Sequence changes in a minibinder against Plasmodium falciparum FKBP35

The target is the FKBP-type domain of the peptidyl-prolyl cis-trans isomerase FKBP35 from Plasmodium falciparum.

Target sequence: GNEVTVHYVGKLESTGKVFDSSFDRNVPFKFHLEQGEVIKGWDICVSSMRKNEKCLVRIESMYGYGDEGCGESIPGNSVLLFEIELLSFR

Starting minibinder sequence: MPPPSPDRMILIIDLPGDPESEANRRIAEEALRLAERYLDELEPGEVVVFFVVTDDEGEIVDIRRITVRRRR

In silico complex, binder last:
């Protein structure tokens, strides 16, 4: 349950289109690890990171949004690419 | 204006059931080839592959980690 603070950009591997970005809101995103607050691929990735590390992570749909997708921007069975920068944790 | 290279590329790969099965060995081999491609294309410091072993209920029963680095 540690609280982490990240910046991120998420895009679809298939189209290269960005579907979400914390930079668009100009506010870092905060969440608690392994509390079901984010997709499972994020929990696995971010728990391995160090402060100030920047990672690109490829998340198969099983650990993303699955067969259902998310809204209109993320179709079912989408492979996701996230650039994640770990800013802090506590 | 190329994007900056990431410190690491992380691949999260599902291995359902027996990790020693022929199907899962093939999945692992393809993931490692993809890791080599990312090393060449993005020039990260390393590529880390997390092989996530799941049971038939979808619960994670093991995570195996392989780090792929460019030789020097």
């Amino acid at each position: 349950g540690n609280e982490v603070t990240v910046h991120y950009v998420g895009k679809l591997e298939s189209t290269g289109k960005v579907f979400d970005s914390s930079f668009d809101r100009n506010v870092p995103f905060k969440f608690h690890l392994e509390q079901g607050e984010v997709i499972k691929g994020w929990d696995i990735c971010v728990s391995s990171m160090r402060k100030n590390e920047k990672c690109l992570v490829r998340i198969e749909s099983m650990y993303g949004y699955g067969d259902e997708g998310c809204g209109e921007s993320i179709p079912g069975n989408s492979v996701l690419l996230f650039e994640i920068e770990l800013l802090s944790f506590r | 204006m190329p994007p900056p290279s990431p410190d690491r590329m992380i691949l999260i790969i599902d291995l359902p059931g027996d990790p020693e099965s022929e199907a899962n060995r093939r999945i692992a081999e393809e993931a490692l080839r993809l890791a080599e491609r990312y090393l060449d294309e993005l020039e990260p410091g390393e590529v880390v592959v997390f092989f996530v072993v799941t049971d038939d209920e979808g619960e994670i029963v093991d995570i195996r980690r392989i780090t792929v680095r460019r030789r020097r």

Every structure and every effect on binding described here is a computed prediction, not an experimental measurement.

1. The first mutant changes M to F at position 9, L to Q at 11 and D to V at 14, all in the binder's first strand, and the modelled interface deteriorates. F9 keeps methionine's contacts with target L56 and R58, but Q11 only grazes R58, where leucine rested against it. V14 still meets target M62 and Y63, yet cannot make aspartate's hydrogen bond to Y63. Either loss may contribute, and the starting sequence remains the working design.

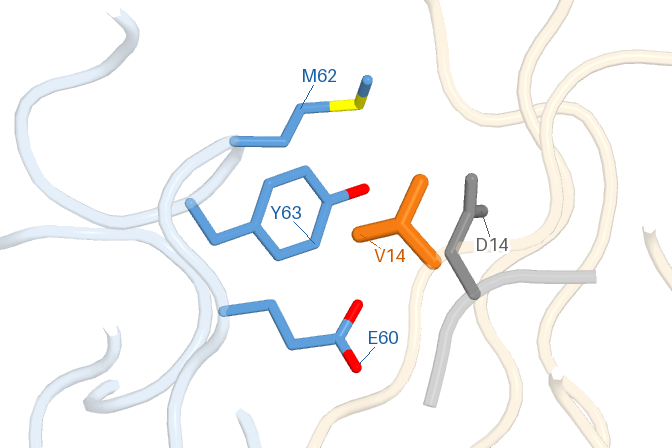
D to V at binder position 14, with the old side chain gray, the new one orange and target E60, M62 and Y63 blue. In every panel, a dashed line is a polar contact in that particular model; the description keeps to bonds found in a majority of the models.

2. With P to I at position 6 and D to Q at 14, the modelled interface is essentially unchanged. In the loop before the first strand, isoleucine covers target C55 and L56 as proline did. Q14 stays against target M62 and Y63 without the hydrogen bond, which suggests that this bond is dispensable here or that its loss is offset. Neither change is kept.

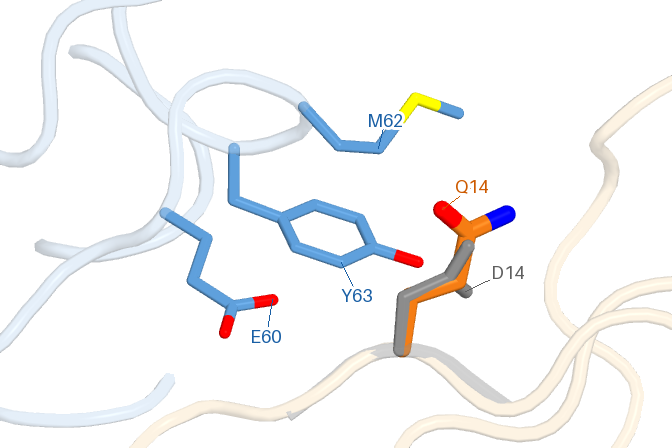
D to Q at binder position 14, beside target E60, M62 and Y63.

3. Changing P to W at position 6 and D to M at 14 also leaves the modelled interface about level. The large indole extends the loop's contacts from target C55 and L56 to K54 and E83, while M14 lies against target M62 and Y63 with no hydrogen bond. Broader coverage brings no net benefit in this pairing, and the working design stands.

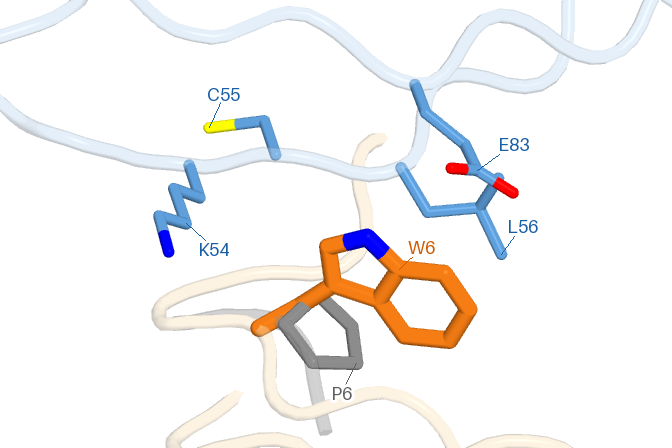
P to W at binder position 6, with target K54, C55, L56 and E83.

4. This mutant combines P to L at position 6 with T to S at 54, and the modelled interface improves greatly. L6 touches target L56 but not C55, and S54, in the second strand, only brushes target Y63, as threonine did. The gains lie elsewhere: binder I12 adds a backbone hydrogen bond with target E60, binder I13 settles against E60, and binder I60 reaches target Y63. The binder may be seated so that its strand pairing runs further, though neither change can be credited alone. The mutant becomes the working design.

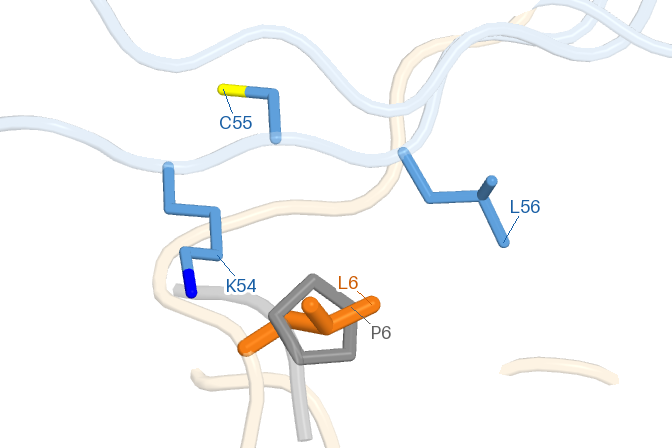
P to L at binder position 6, near target K54, C55 and L56.

5. On changing D to V at position 7, R to W at 8, M to D at 9 and I to D at 60, the modelled interface deteriorates severely. The binder cannot be placed reliably, so only the former contacts offer clues. Binder R8 made a salt bridge with target E53, M9 lay against target L56 and R58, and loop residue I60 met target K40 and Y63. Removing that bridge while putting carboxylates at nonpolar contacts is plausibly costly. The changes are discarded.

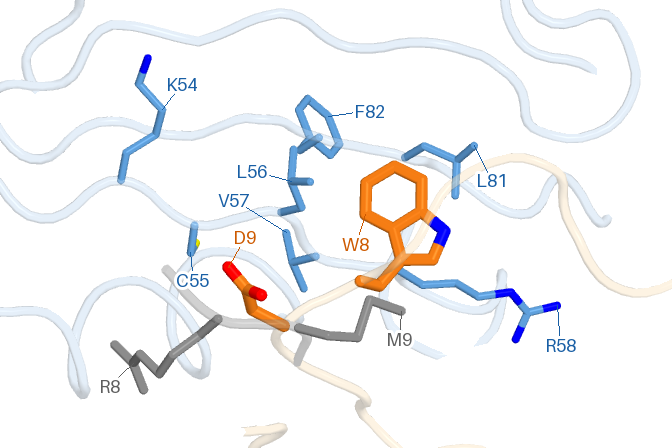
R to W at binder position 8 and M to D at 9, with the old binder laid onto the new pose near target K54 to R58, L81 and F82.

6. The changes are L to V at position 6, I to V at 13 and R to Q at 64, and the modelled interface improves slightly. The shorter V6 trades target L56 for K54 and C55, while V13 preserves the contact with target E60. Position 64, in the third strand, has no stable target contact before or after. A closer fit of the loop is one possible explanation. All three changes enter the working design.

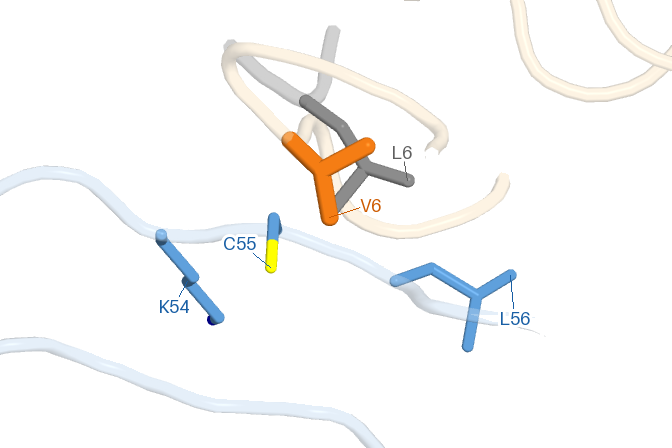
L to V at binder position 6, alongside target K54, C55 and L56.

7. Introducing S to G at position 5, Y to W at 38 and R to P at 71 makes little difference to the modelled interface. On the binder's helix, W38 rests against target L56, R58 and L81, which tyrosine only skimmed, but binder M9 loses target R58. One contact may simply replace another. The two loop positions have little or no hold on the target in either form, and nothing is carried forward.

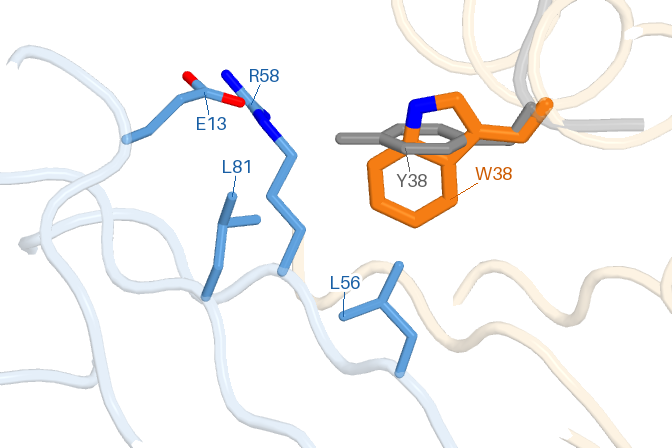
Y to W at binder position 38, with target E13, L56, R58 and L81.

8. When M to S at position 1 accompanies Y to W at 38, the modelled interface again holds steady. Position 1 makes no lasting contact. W38 once more engages target L56, R58 and L81 as binder M9 lets go of R58. The repeated exchange supports the inference that the two side chains compete for one patch. The working design is retained.

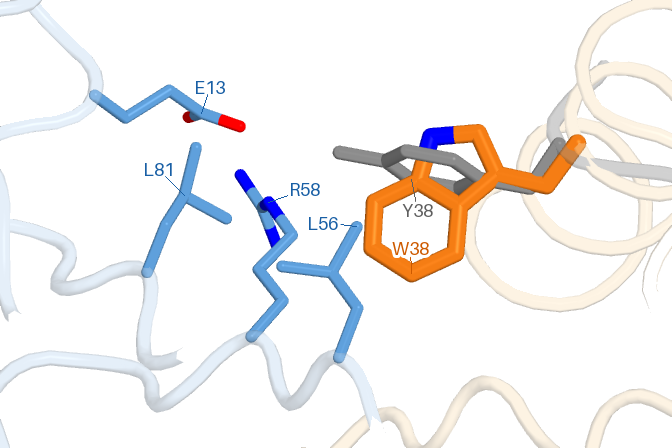
Target E13, L56, R58 and L81 around the Y to W change at binder position 38.

9. With P to S at position 3, L to I at 11 and G to L at 17, the modelled interface stays much the same. S3 forms a hydrogen bond to target E83, the β-branched I11 largely withdraws from target R58, and loop residue L17 finds no stable partner. Hydrogen bonds also appear from binder S54 to target Y63 and from the backbone of binder G58 to target K40, which binder I60 no longer touches. Such bonds may gain little over bonds to water. The mutant is set aside.

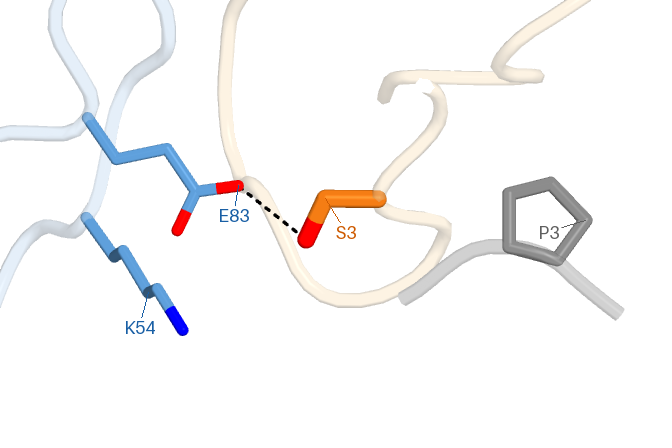
P to S at binder position 3, with the old binder laid onto the new pose beside target K54 and E83.

10. This mutant carries P to S at position 4, D to E at 7, L to I at 11 and E to G at 43, and the modelled interface deteriorates slightly. Binder D7 lay against target E53 and formed hydrogen bonds with the K54 backbone, whereas the longer glutamate scarcely meets K54. Binder R8 loses its backbone bond with target L56, and I11 slips from target R58. S4 gains a bond to target K54, and position 43 remains uninvolved. Fraying of the strand pairing may outweigh that gain, and no change is kept.

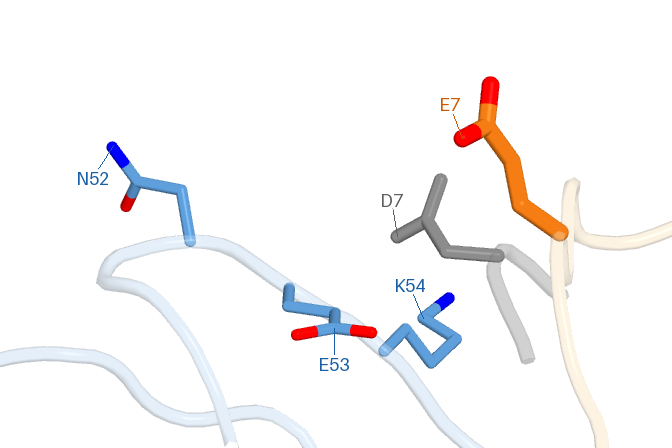
D to E at binder position 7, next to target N52, E53 and K54.

11. After V to D at position 6, R to T at 8 and L to E at 11, the modelled interface deteriorates sharply. No dependable arrangement of the complex emerges. Previously, V6 touched target K54 and C55, R8 bonded to target S48 and E53, and L11 lay along target R58. Threonine lacks arginine's reach and charge, and the new acids replace nonpolar contacts, so nearby positive charges apparently do not compensate. The working design stays.

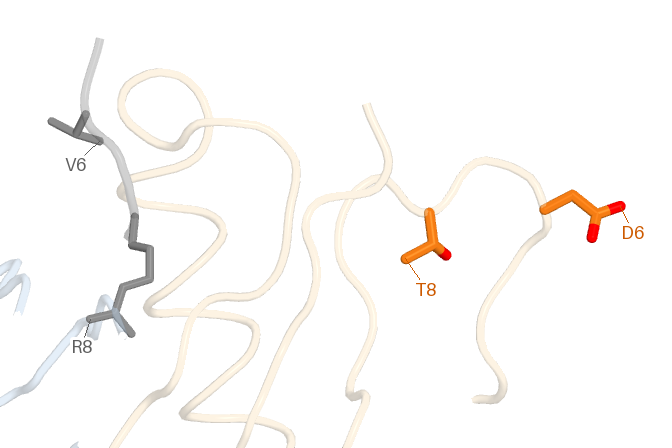
R to T at binder position 8 and V to D at 6, with the old binder laid onto the new pose.

12. Combining D to R at position 7, M to L at 9, V to H at 13 and V to I at 52 makes the modelled interface deteriorate greatly. R7 lacks aspartate's hydrogen bonds with target K54, L9 keeps target L56 but loses R58, and H13 only grazes target E60. In the second strand, I52 touches target I44 as well as Y63, but binder I12 loses its backbone bond with target R58 and its contact with I59. The pairing seems loosened at both ends, and the mutant is dropped.

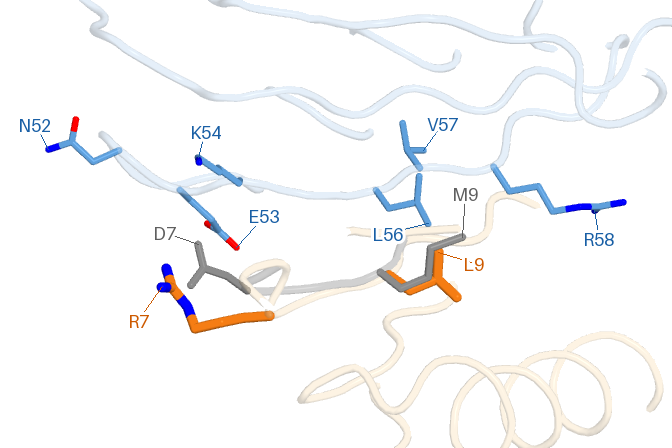
D to R at binder position 7 and M to L at 9, with target N52, E53, K54, L56, V57 and R58.

13. With I to V at position 12, V to I at 49, I to T at 63 and R to P at 69, the modelled interface deteriorates. V12 retains the backbone bonds with target R58 and E60 but, one carbon smaller, no longer reaches G41, I44 or V57. In the third strand, the polar T63 gives up target I44. Positions 49 and 69 have no stable target contact, though proline could disturb the binder's own sheet. Poorer filling of the nonpolar patch is a likely cause, and the changes are not adopted.

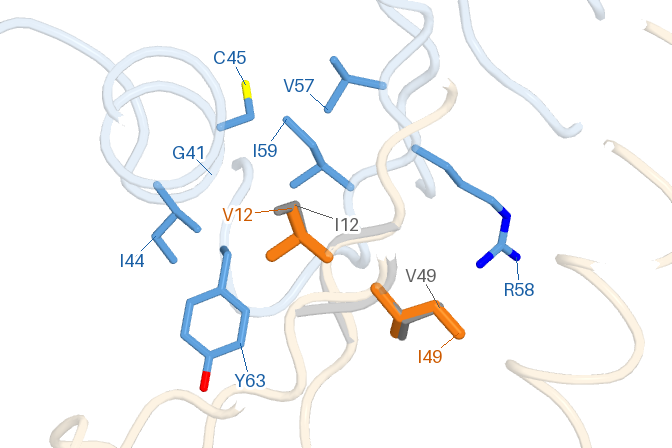
I to V at binder position 12 and V to I at 49, with target G41, I44, C45, V57, R58, I59 and Y63.

14. The next mutant has D to Y at position 7, M to D at 9 and D to W at 14, and the modelled interface deteriorates markedly. Y7 bonds to target E83 in place of K54, and the backbone bond with K54 passes to binder V6, suggesting a shifted loop. D9 loses target R58 despite its complementary charge and sits against the nonpolar L56. W14 keeps its neighbours but lacks the hydrogen bond to target Y63. Any of these may contribute, and the working design is unaltered.

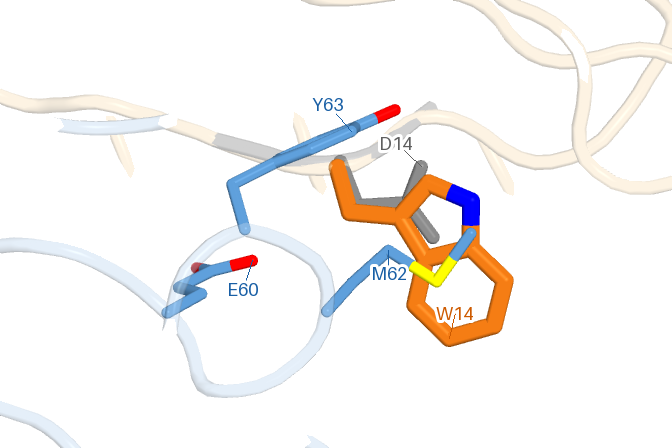
D to W at binder position 14, near target E60, M62 and Y63.

15. On changing M to S at position 1, P to Y at 3, R to A at 33 and E to T at 46, the modelled interface improves. None of the original residues had a stable target contact. Y3 now brings an aromatic ring from the N-terminal loop onto target L56, and binder P4 meets target E83. This added anchorage is a plausible cause, although indirect effects of the other changes cannot be excluded. All four pass into the working design.

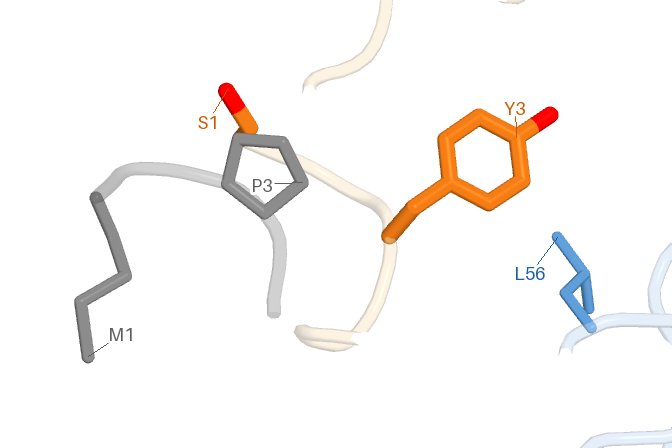
P to Y at binder position 3 and M to S at 1, with target L56.

16. Pairing L to M at position 11 with Y to W at 38 leaves the modelled interface about where it was. M11 lies along target R58 as leucine did. W38 again covers target L56, R58 and L81, and this time binder M9 loses L56. Tryptophan still appears to redistribute contact without net gain, and neither change is retained.

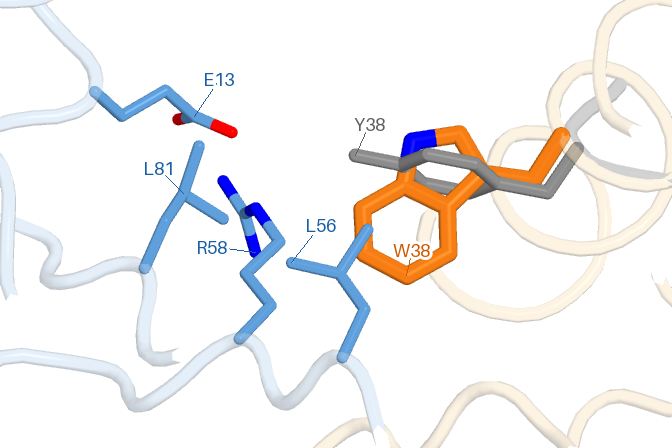
Y to W at binder position 38, shown among target E13, L56, R58 and L81.

17. This mutant introduces M to Y at position 9, V to R at 13, V to I at 52 and I to L at 60, and the modelled interface deteriorates steeply. R13 gains a salt bridge with target E60, but binder I12 loses its backbone bond to E60 and its contact with target I59. Y9 gives up target R58, L60 leaves target K40 and Y63, and I52 lacks valine's backbone bond to Y63. The new charge pair seems too little to offset these losses, and the working design stands.

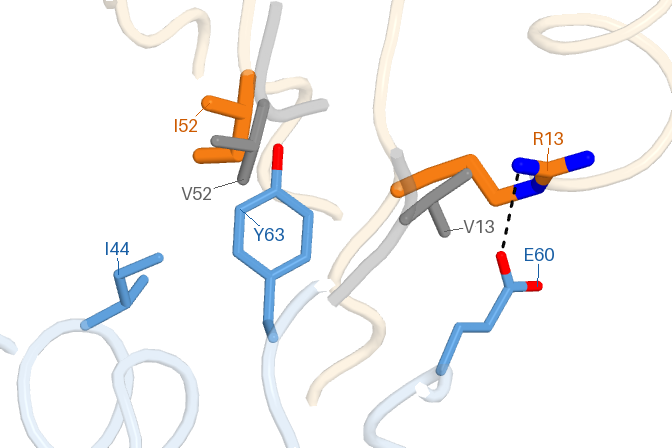
V to I at binder position 52 and V to R at 13, with target I44, E60 and Y63.

18. With V to L at position 6 and L to M at 11, the modelled interface is effectively unaltered. L6 keeps target C55 and L56 but loses K54, and M11 only skims target R58. Small shifts elsewhere appear to balance, as binder I10 gains target C45 while binder I12 loses target V57. The changes are not carried forward.

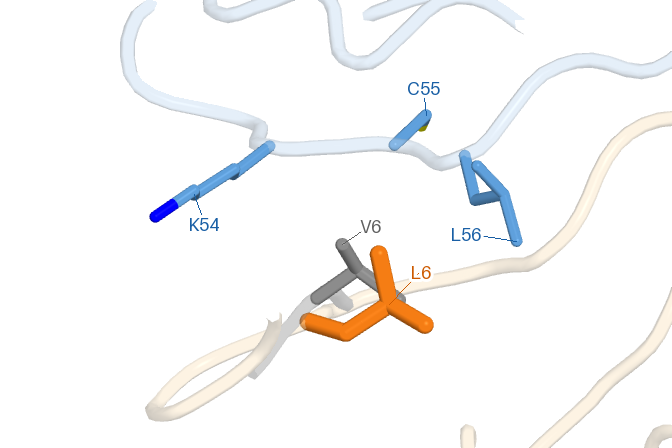
V to L at binder position 6, beside target K54, C55 and L56.

19. Given S to W at position 5, I to F at 12 and V to H at 13, the modelled interface deteriorates greatly. W5 rests on target K54 and E83, H13 forms a hydrogen bond to target E60, and F12 adds target C45 to isoleucine's neighbours. However, position 12 loses its backbone bonds with target R58 and E60, and binder D14 loses its own to E60. The bulky ring may prise the strands apart, although it is not tested alone. The mutant is rejected.

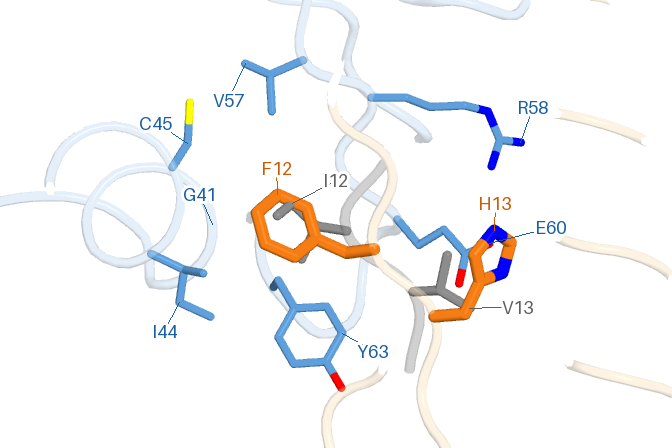
I to F at binder position 12 and V to H at 13, with target G41, I44, C45, V57, R58, E60 and Y63.

The best design overall is mutant 15, whose modelled interface is confidently placed and greatly improved over the start. It carries M to S at position 1, P to Y at 3, P to V at 6, I to V at 13, R to A at 33, E to T at 46, T to S at 54 and R to Q at 64.

Final sequence: SPYPSVDRMILIVDLPGDPESEANRRIAEEALALAERYLDELEPGTVVVFFVVSDDEGEIVDIQRITVRRRR

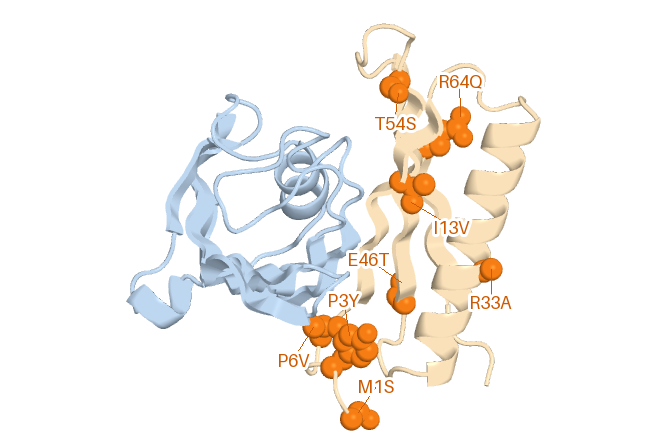
The final complex, with the target pale blue, the binder pale orange and side chains that differ from the start as orange spheres.

The predictions favor a binder whose residues 7 to 12 pair, backbone to backbone, with the target from K54 to E60. Side-chain preferences are inferences, since every mutant combines changes. At one end, they point to a short aspartate at position 7 for the target K54 backbone and an arginine at 8 for target S48 and E53. Nonpolar residues suit positions 9 to 11, which cover target C55 to R58. Isoleucine at 12 appears to fit the patch around target G41, I44, V57, I59 and Y63 while preserving the pairing. Binder F50, V52, I60 and I63 extend the nonpolar cover, and D14 meets target M62 and Y63. The favored design also has small aliphatic residues at 6 and 13, serine at 54 and an aromatic ring at 3 against target L56.

The predictions disfavor mutants that remove binder D7 or R8, put acids at 6, 9, 11 or 60, shrink or enlarge I12, or place histidine or arginine at 13. Those with isoleucine at 52, or without it at 60 or 63, also fare poorly, and tryptophan at 38 brings no evident benefit. Above all, an added side-chain contact or salt bridge is not expected to strengthen binding when it comes at the expense of the backbone pairing.